# Designing an antibody against an integron gene cassette protein

The target is an integron gene cassette protein from Pseudomonadota: MPITPDQNQILAFAVYELRLLLAGHLGSNSQGDPSVRTAAHLAYALHNQALAVLEGKSFDPVQAVEAIAGVDKRFGENFLQQLSEAVNRAV

The starting antibody Fv, numbered sequentially along each chain: VH: EVQLVESGGGVVQPGGSLRLSCVASGFTSDDYDTNWVRQAPGKGLEWVAFVQDFADQKYYAESVRGRFTISRDDSKNTVFLQMDSLRPEDTAIYYCAKVYPFFPGPDNDDASTHWGQGTLVTVSS VL: QSALTQPASVSGSPGQSITISCTGTSSGSIFLFEVSWYRQHPGEAPKAIIFDANKRPSGISNRFSGSKFGNTASLTISGLQAEDEADYYCAAPGAYEGMLFGGGTKVTVL

In silico complex, binder last:
Amino acid sequence: MPITPDQNQILAFAVYELRLLLAGHLGSNSQGDPSVRTAAHLAYALHNQALAVLEGKSFDPVQAVEAIAGVDKRFGENFLQQLSEAVNRAV
Amino acid sequence: EVQLVESGGGVVQPGGSLRLSCVASGFTSDDYDTNWVRQAPGKGLEWVAFVQDFADQKYYAESVRGRFTISRDDSKNTVFLQMDSLRPEDTAIYYCAKVYPFFPGPDNDDASTHWGQGTLVTVSS
Amino acid sequence: QSALTQPASVSGSPGQSITISCTGTSSGSIFLFEVSWYRQHPGEAPKAIIFDANKRPSGISNRFSGSKFGNTASLTISGLQAEDEADYYCAAPGAYEGMLFGGGTKVTVL
Repeated sequence: MPITPDQNQILAFAVYELRLLLAGHLGSNSQGDPSVRTAAHLAYALHNQALAVLEGKSFDPVQAVEAIAGVDKRFGENFLQQLSEAVNRAV
Repeated sequence: EVQLVESGGGVVQPGGSLRLSCVASGFTSDDYDTNWVRQAPGKGLEWVAFVQDFADQKYYAESVRGRFTISRDDSKNTVFLQMDSLRPEDTAIYYCAKVYPFFPGPDNDDASTHWGQGTLVTVSS
Repeated sequence: QSALTQPASVSGSPGQSITISCTGTSSGSIFLFEVSWYRQHPGEAPKAIIFDANKRPSGISNRFSGSKFGNTASLTISGLQAEDEADYYCAAPGAYEGMLFGGGTKVTVL
């Protein structure tokens, strides 16, 4: 029987592929568009967790949050706050 | 021209400690991931640990978890491997390798992996 | 135990083409999207010869080519020369591992 990916696998694959696509638009000297660099780093920050989902291994939410915090610190963003607000609105 | 230089290897008794350094120069980007890779005499390459430079995320091989710690000092372009509770099976040449996790268009050479020359660690009585 | 399986050795005569395989293990899917290949001459550090499955770093001869299909990646060396005699490793990232290596392939030029 064919295996149908679940929603977590589909979302994890999208994150993984977005990282690869965005990586093709960064320069060797890191002088690419700041928005593209931020997006690439956000996708890469989650790529280990995306791979874990695709490999059927445990997702580690603590490491995922810490990785996003690294992106926030590096680029002056507030993605963690935005995540918290989005989750609270869904409740 | 990019260069990686490992140092800090030596001879130590079982249960001892060593701290390896990997000093980077000539790199134009700070987005590299730094890996430690070891090779026991006559054996293949074995991944040990890595750190994502931008996010400070750290991962370890099961064989070294709890004994080895990777860290970095951005002000000196240096990544460290602190090795505690050393065992004879940790005897190897230890390489640092920088992997660029992104690749730009067709002309970018920085997308390849860069290796240092290695530093020898011998754990014996 | 390597997560990636390579033949222990491959040999060829000068001028021939050889191919080295790299296959993910059945204990978990190893995604070869970003497979890389490294050459190591005796007593030297490894050197990257292929990244991202089929791309060559600057300075690497076009005699080296890479490909992938399904769960298998391949390195092909055309026009085999004496200096190609070395150990060759494939590698790919894992979920919590930066570089998962194959066991290595010793290439002998006859």

Every structure and binding effect here is a model's prediction, untested in the laboratory.

## 1. Heavy-chain Asp110Glu

We begin in CDR-H3 with Asp110Glu, which is predicted to be neutral. The side chain grows longer and keeps its charge, but neither version holds a contact with the target. We keep the starting design.

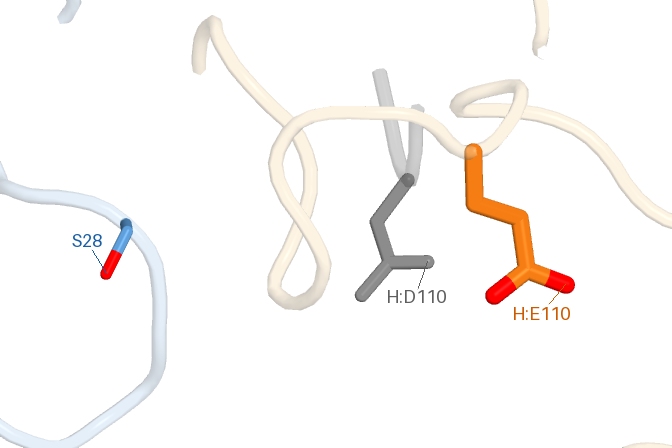
Heavy-chain Asp110Glu beside target Ser28, with the old side chain gray, the new one orange and the target blue. Only one of the repeated predictions is pictured each time, with dashes for its possible hydrogen bonds; only those that persist from model to model count as bonds in the text.

## 2. Light-chain Ile30Lys and Ala95Gly

Together, Ile30Lys in CDR-L1 and Ala95Gly in CDR-L3 are predicted to boost binding. Lys30 rests against target Glu55, which isoleucine only grazed. Gly95 gives up alanine's contacts with target Leu51 and Ala52 and its backbone hydrogen bond to Glu55, but keeps the one to Asn48.

Next door, light-chain Tyr96 gains packing against target Gln49, so perhaps glycine lets the loop settle differently. This trial alone cannot divide the credit, and both mutations carry forward.

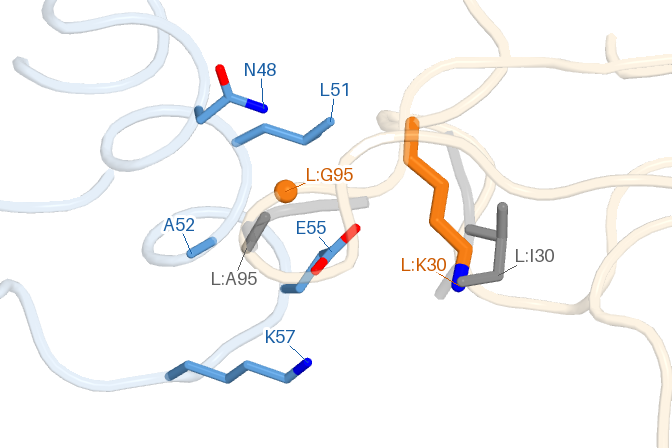
Light-chain Ile30Lys and Ala95Gly with target Asn48, Leu51, Ala52 and Glu55.

## 3. Heavy-chain Phe54Asn

With Phe54Asn in CDR-H2, the antibody is less likely to bind, by the model. The phenylalanine lies against target His41, Tyr44, Ala45 and Arg74. Asparagine hydrogen-bonds to His41 but loses the rest. Those new bonds apparently cannot replace a broad aromatic surface, so Phe54 stays.

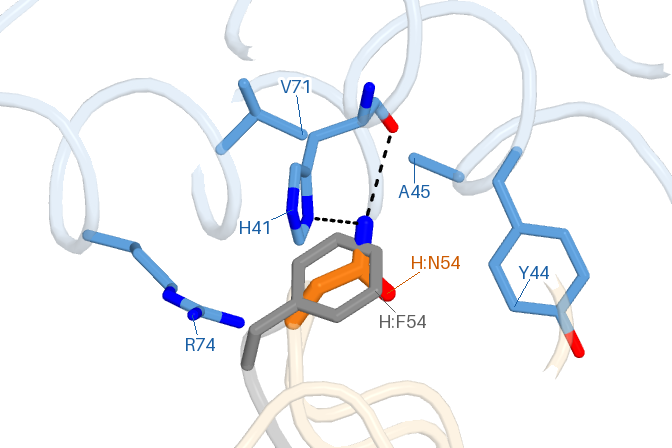
Heavy-chain Phe54Asn with target His41, Tyr44, Ala45 and Arg74.

## 4. Heavy-chain Phe54Leu

What about a hydrophobic replacement? Phe54Leu is also predicted to be deleterious, and we discard it. Leucine reaches target His41 and Arg74 but misses Tyr44 and Ala45, just as asparagine does. Hydrophobicity alone seems insufficient: the ring's size and flat shape probably matter.

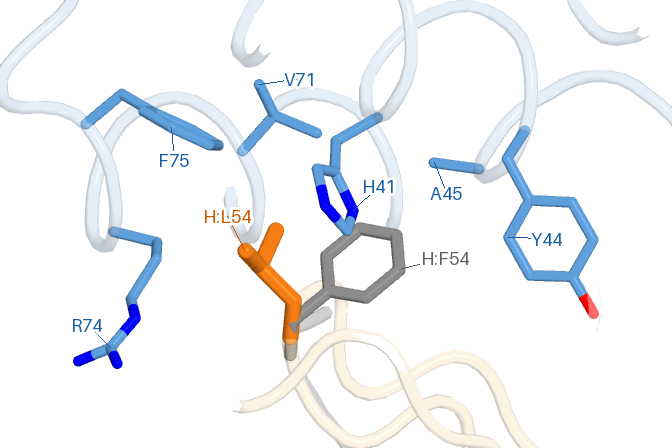
Heavy-chain Phe54Leu with target His41, Tyr44, Ala45 and Arg74.

## 5. Light-chain Phe33Lys

Over in CDR-L1, Phe33Lys makes the design more likely to bind, by the model. Phenylalanine leaned on target Leu20, whereas lysine forms a salt bridge with target Glu17. A charged partner for that acid seems worth more here than the hydrophobic contact. Lys33 joins the best design so far.

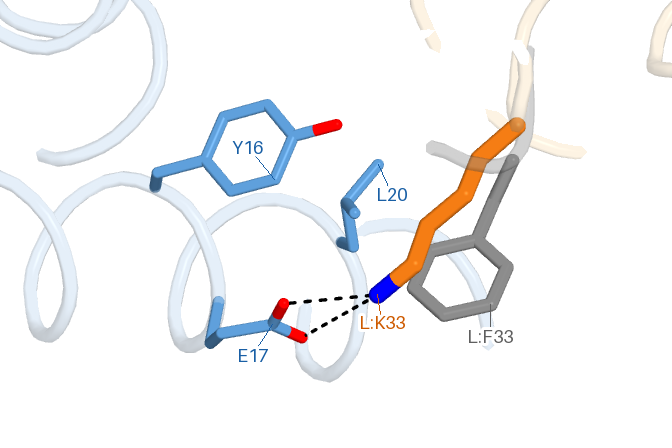
Light-chain Phe33Lys with target Tyr16, Glu17 and Leu20.

## 6. Heavy-chain Phe103Ile and light-chain Gly95Ala

Pairing Phe103Ile in CDR-H3 with the reversion Gly95Ala is predicted to diminish binding. Like phenylalanine, Ile103 sits against target Ala23 and Gly24 and makes a backbone hydrogen bond with Ala23.

Ala95 regains target Leu51 and Ala52 but lacks the backbone bond to Glu55 that glycine makes in the best design so far. Light-chain Tyr96 also slips away from target Lys57. The visible losses cluster in CDR-L3, although either mutation could be responsible. We keep neither.

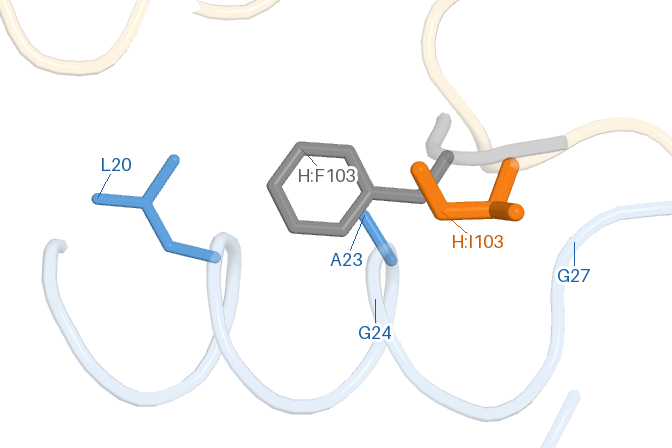
Heavy-chain Phe103Ile with target Leu20, Ala23 and Gly24.

## 7. Light-chain Lys30Ile

Now we undo the other half of trial 2, and Lys30Ile is predicted to be neutral. By this stage lysine only brushes target Tyr16 and Leu54, and isoleucine makes no lasting contact. That suggests Gly95 supplied the earlier gain, though the surrounding design has since changed. Lys30 remains.

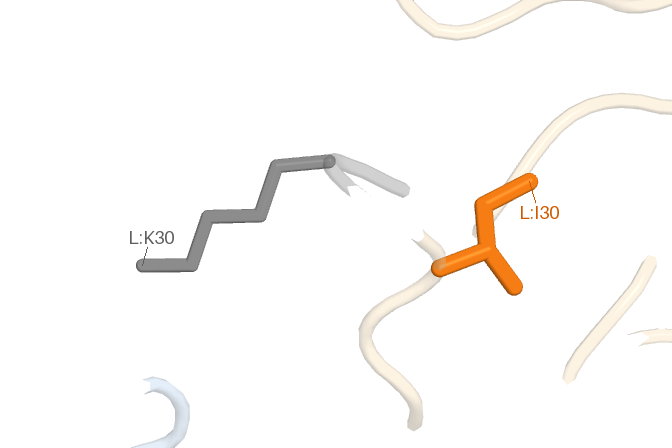
Light-chain Lys30Ile, with the old binder overlaid on the new pose and no target residue near enough to draw.

## 8. Light-chain Glu34Asp and Gly95Ala

The model expects Glu34Asp in CDR-L1, combined with Gly95Ala, to diminish binding. The shorter Asp34 keeps the salt bridge with target Arg19 but no longer reaches Leu20. Ala95 again touches target Leu51 and Ala52 without bonding to Glu55, and light-chain Tyr96 loses its hold on target Gln49.

Both pairs containing Ala95 disturb Tyr96, which hints that glycine suits this loop, but neither isolates the effect. Glu34 and Gly95 stay.

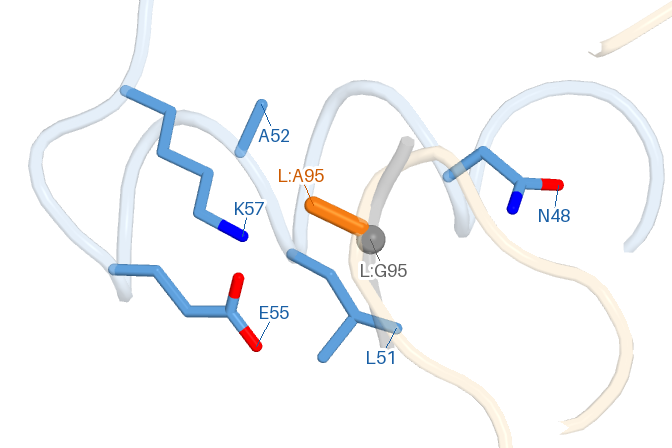
Light-chain Gly95Ala with target Asn48, Leu51, Ala52 and Glu55.

## 9. Heavy-chain Asp30Glu

Turning to CDR-H1, Asp30Glu leaves predicted binding about the same. Aspartate forms a salt bridge with target Arg74, while the longer glutamate merely skims it. The bridge therefore looks dispensable. With nothing gained, we retain Asp30.

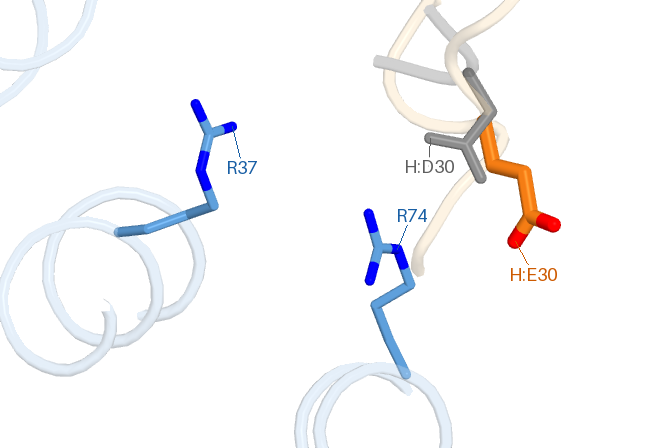
Heavy-chain Asp30Glu with target Arg37 and Arg74.

## 10. Heavy-chain Asp31Val

One residue along, Asp31Val is predicted to be deleterious. Aspartate hydrogen-bonds to target His41 and pairs with Arg74, and nonpolar valine can do neither. Heavy-chain Phe103 also loses its contacts with target Ala23 and Gly24, including the backbone bond. This polar, basic patch seems to want an acid, so Asp31 stays.

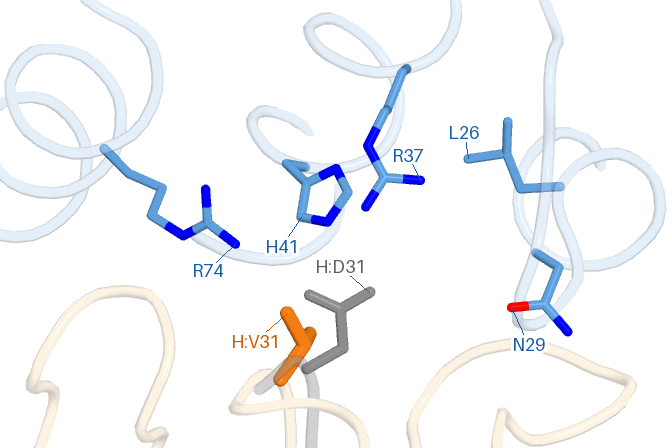
Heavy-chain Asp31Val with target Arg37, His41 and Arg74.

## 11. Heavy-chain Asp30Gln

Back at position 30, Asp30Gln is predicted to be neutral. Uncharged glutamine trades the salt bridge for a glancing contact with target Arg74. As trial 9 suggested, this position seems to matter less than its neighbor. The best design so far is unchanged.

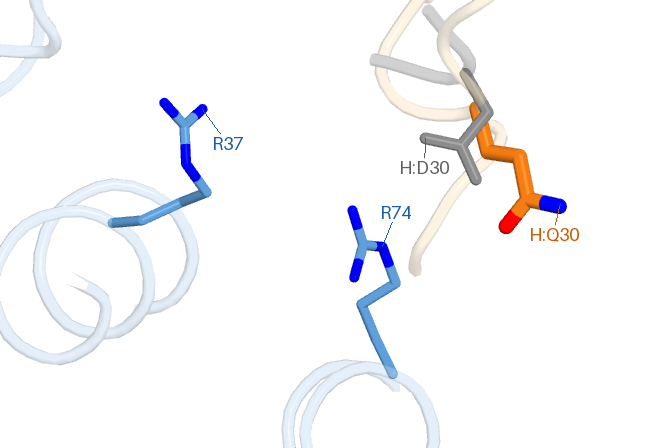
Heavy-chain Asp30Gln with target Arg37 and Arg74.

## 12. Heavy-chain Pro101Ile

In CDR-H3, Pro101Ile is predicted to be beneficial, and we carry it forward. Both residues lie against target Tyr44, but proline's backbone hydrogen bond to target Arg19 disappears. Elsewhere, heavy-chain Gln52 shifts its hydrogen bond from the target's Tyr44 backbone to Asn48, and light-chain Glu34 gains one to target Tyr16. Heavy-chain Asp31 loses target Arg74, and heavy-chain Phe102 loses Tyr44.

These mixed changes offer no clear explanation. Possibly removing proline's rigid ring lets the loop fit better while isoleucine preserves the hydrophobic contact.

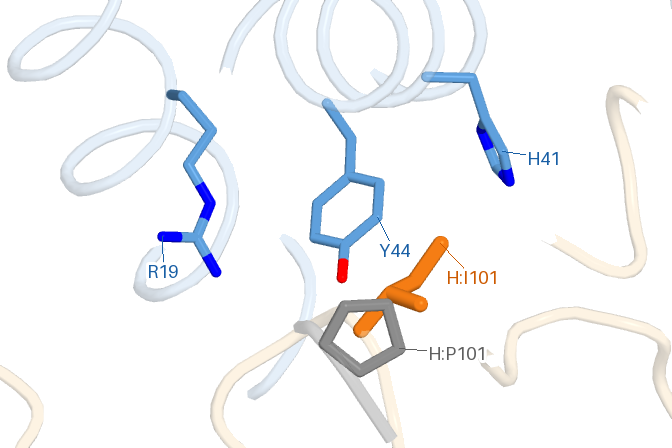
Heavy-chain Pro101Ile with target Arg19, His41 and Tyr44.

## 13. Heavy-chain Phe103Tyr

Adding a hydroxyl through Phe103Tyr is predicted to have little effect on binding. Tyrosine loses target Gly24 but still covers Leu20 and Ala23 and keeps the backbone bond with Ala23. Either ring appears to serve, and we stay with phenylalanine.

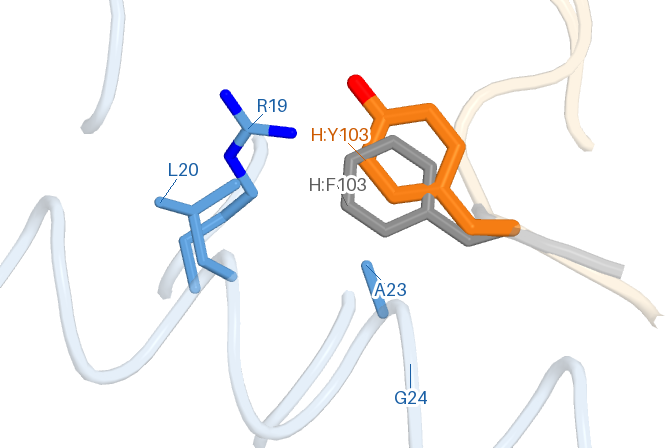
Heavy-chain Phe103Tyr with target Leu20, Ala23 and Gly24.

## 14. Heavy-chain Ala111Ser

Further along CDR-H3, Ala111Ser is neither more nor less likely to bind, by the model. Alanine has no stable contact with the target, and serine's hydroxyl finds no partner there. Ala111 stays.

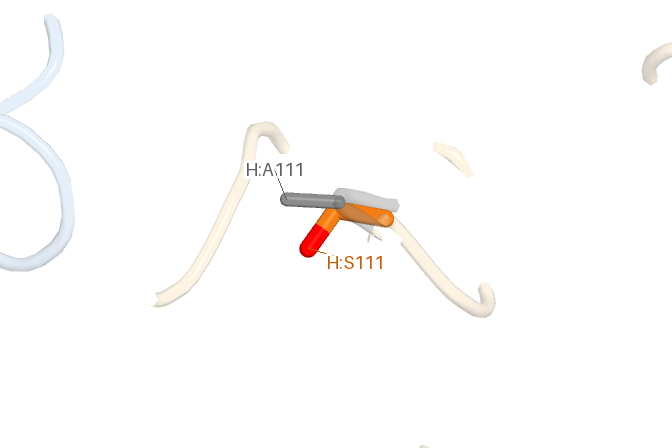
Heavy-chain Ala111Ser, with no target residue close enough to draw.

## 15. Heavy-chain Val99Thr

At the base of CDR-H3, Val99Thr is predicted to be neutral. Threonine is a polar residue of similar shape to valine, and neither engages the target steadily. We keep Val99.

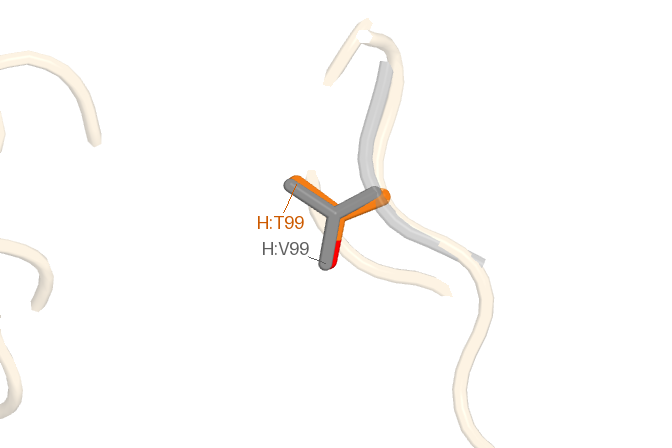
Heavy-chain Val99Thr, with no target residue within drawing range.

## What this target wants

The best design overall comes from trial 12 and carries light-chain Ile30Lys, Phe33Lys and Ala95Gly, plus heavy-chain Pro101Ile. It is predicted to be far more likely to bind than the starting antibody, and the model is confident in its interface.

Its sequence is: VH: EVQLVESGGGVVQPGGSLRLSCVASGFTSDDYDTNWVRQAPGKGLEWVAFVQDFADQKYYAESVRGRFTISRDDSKNTVFLQMDSLRPEDTAIYYCAKVYIFFPGPDNDDASTHWGQGTLVTVSS VL: QSALTQPASVSGSPGQSITISCTGTSSGSKFLKEVSWYRQHPGEAPKAIIFDANKRPSGISNRFSGSKFGNTASLTISGLQAEDEADYYCAAPGGYEGMLFGGGTKVTVL

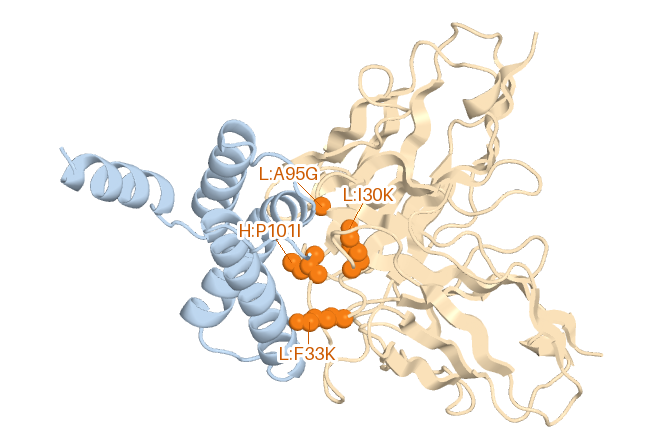
The final complex, with the target pale blue, the antibody pale orange and the mutated side chains as orange spheres.

So what do the predictions favor? On the heavy chain, they favor hydrophobic cover for the helix bearing target His41 and Tyr44, with phenylalanine at 54 and isoleucine at 101. They also favor aspartate at 31, facing target Arg37 and His41, and accept either phenylalanine or tyrosine at 103, against target Leu20 and Ala23.

On the light chain, they favor lysine at 33 to meet target Glu17. Glycine at 95, beside target Asn48, and glutamate at 34, paired with target Arg19, look worth keeping, though neither was tested alone. Heavy-chain Phe102 and light-chain Tyr96 make extensive contacts but were never varied.

The predictions argue against shrinking heavy-chain Phe54 or making heavy-chain position 31 nonpolar. They offer little reward for the substitutions tried at heavy-chain 30, 99, 110 and 111, or at light-chain 30.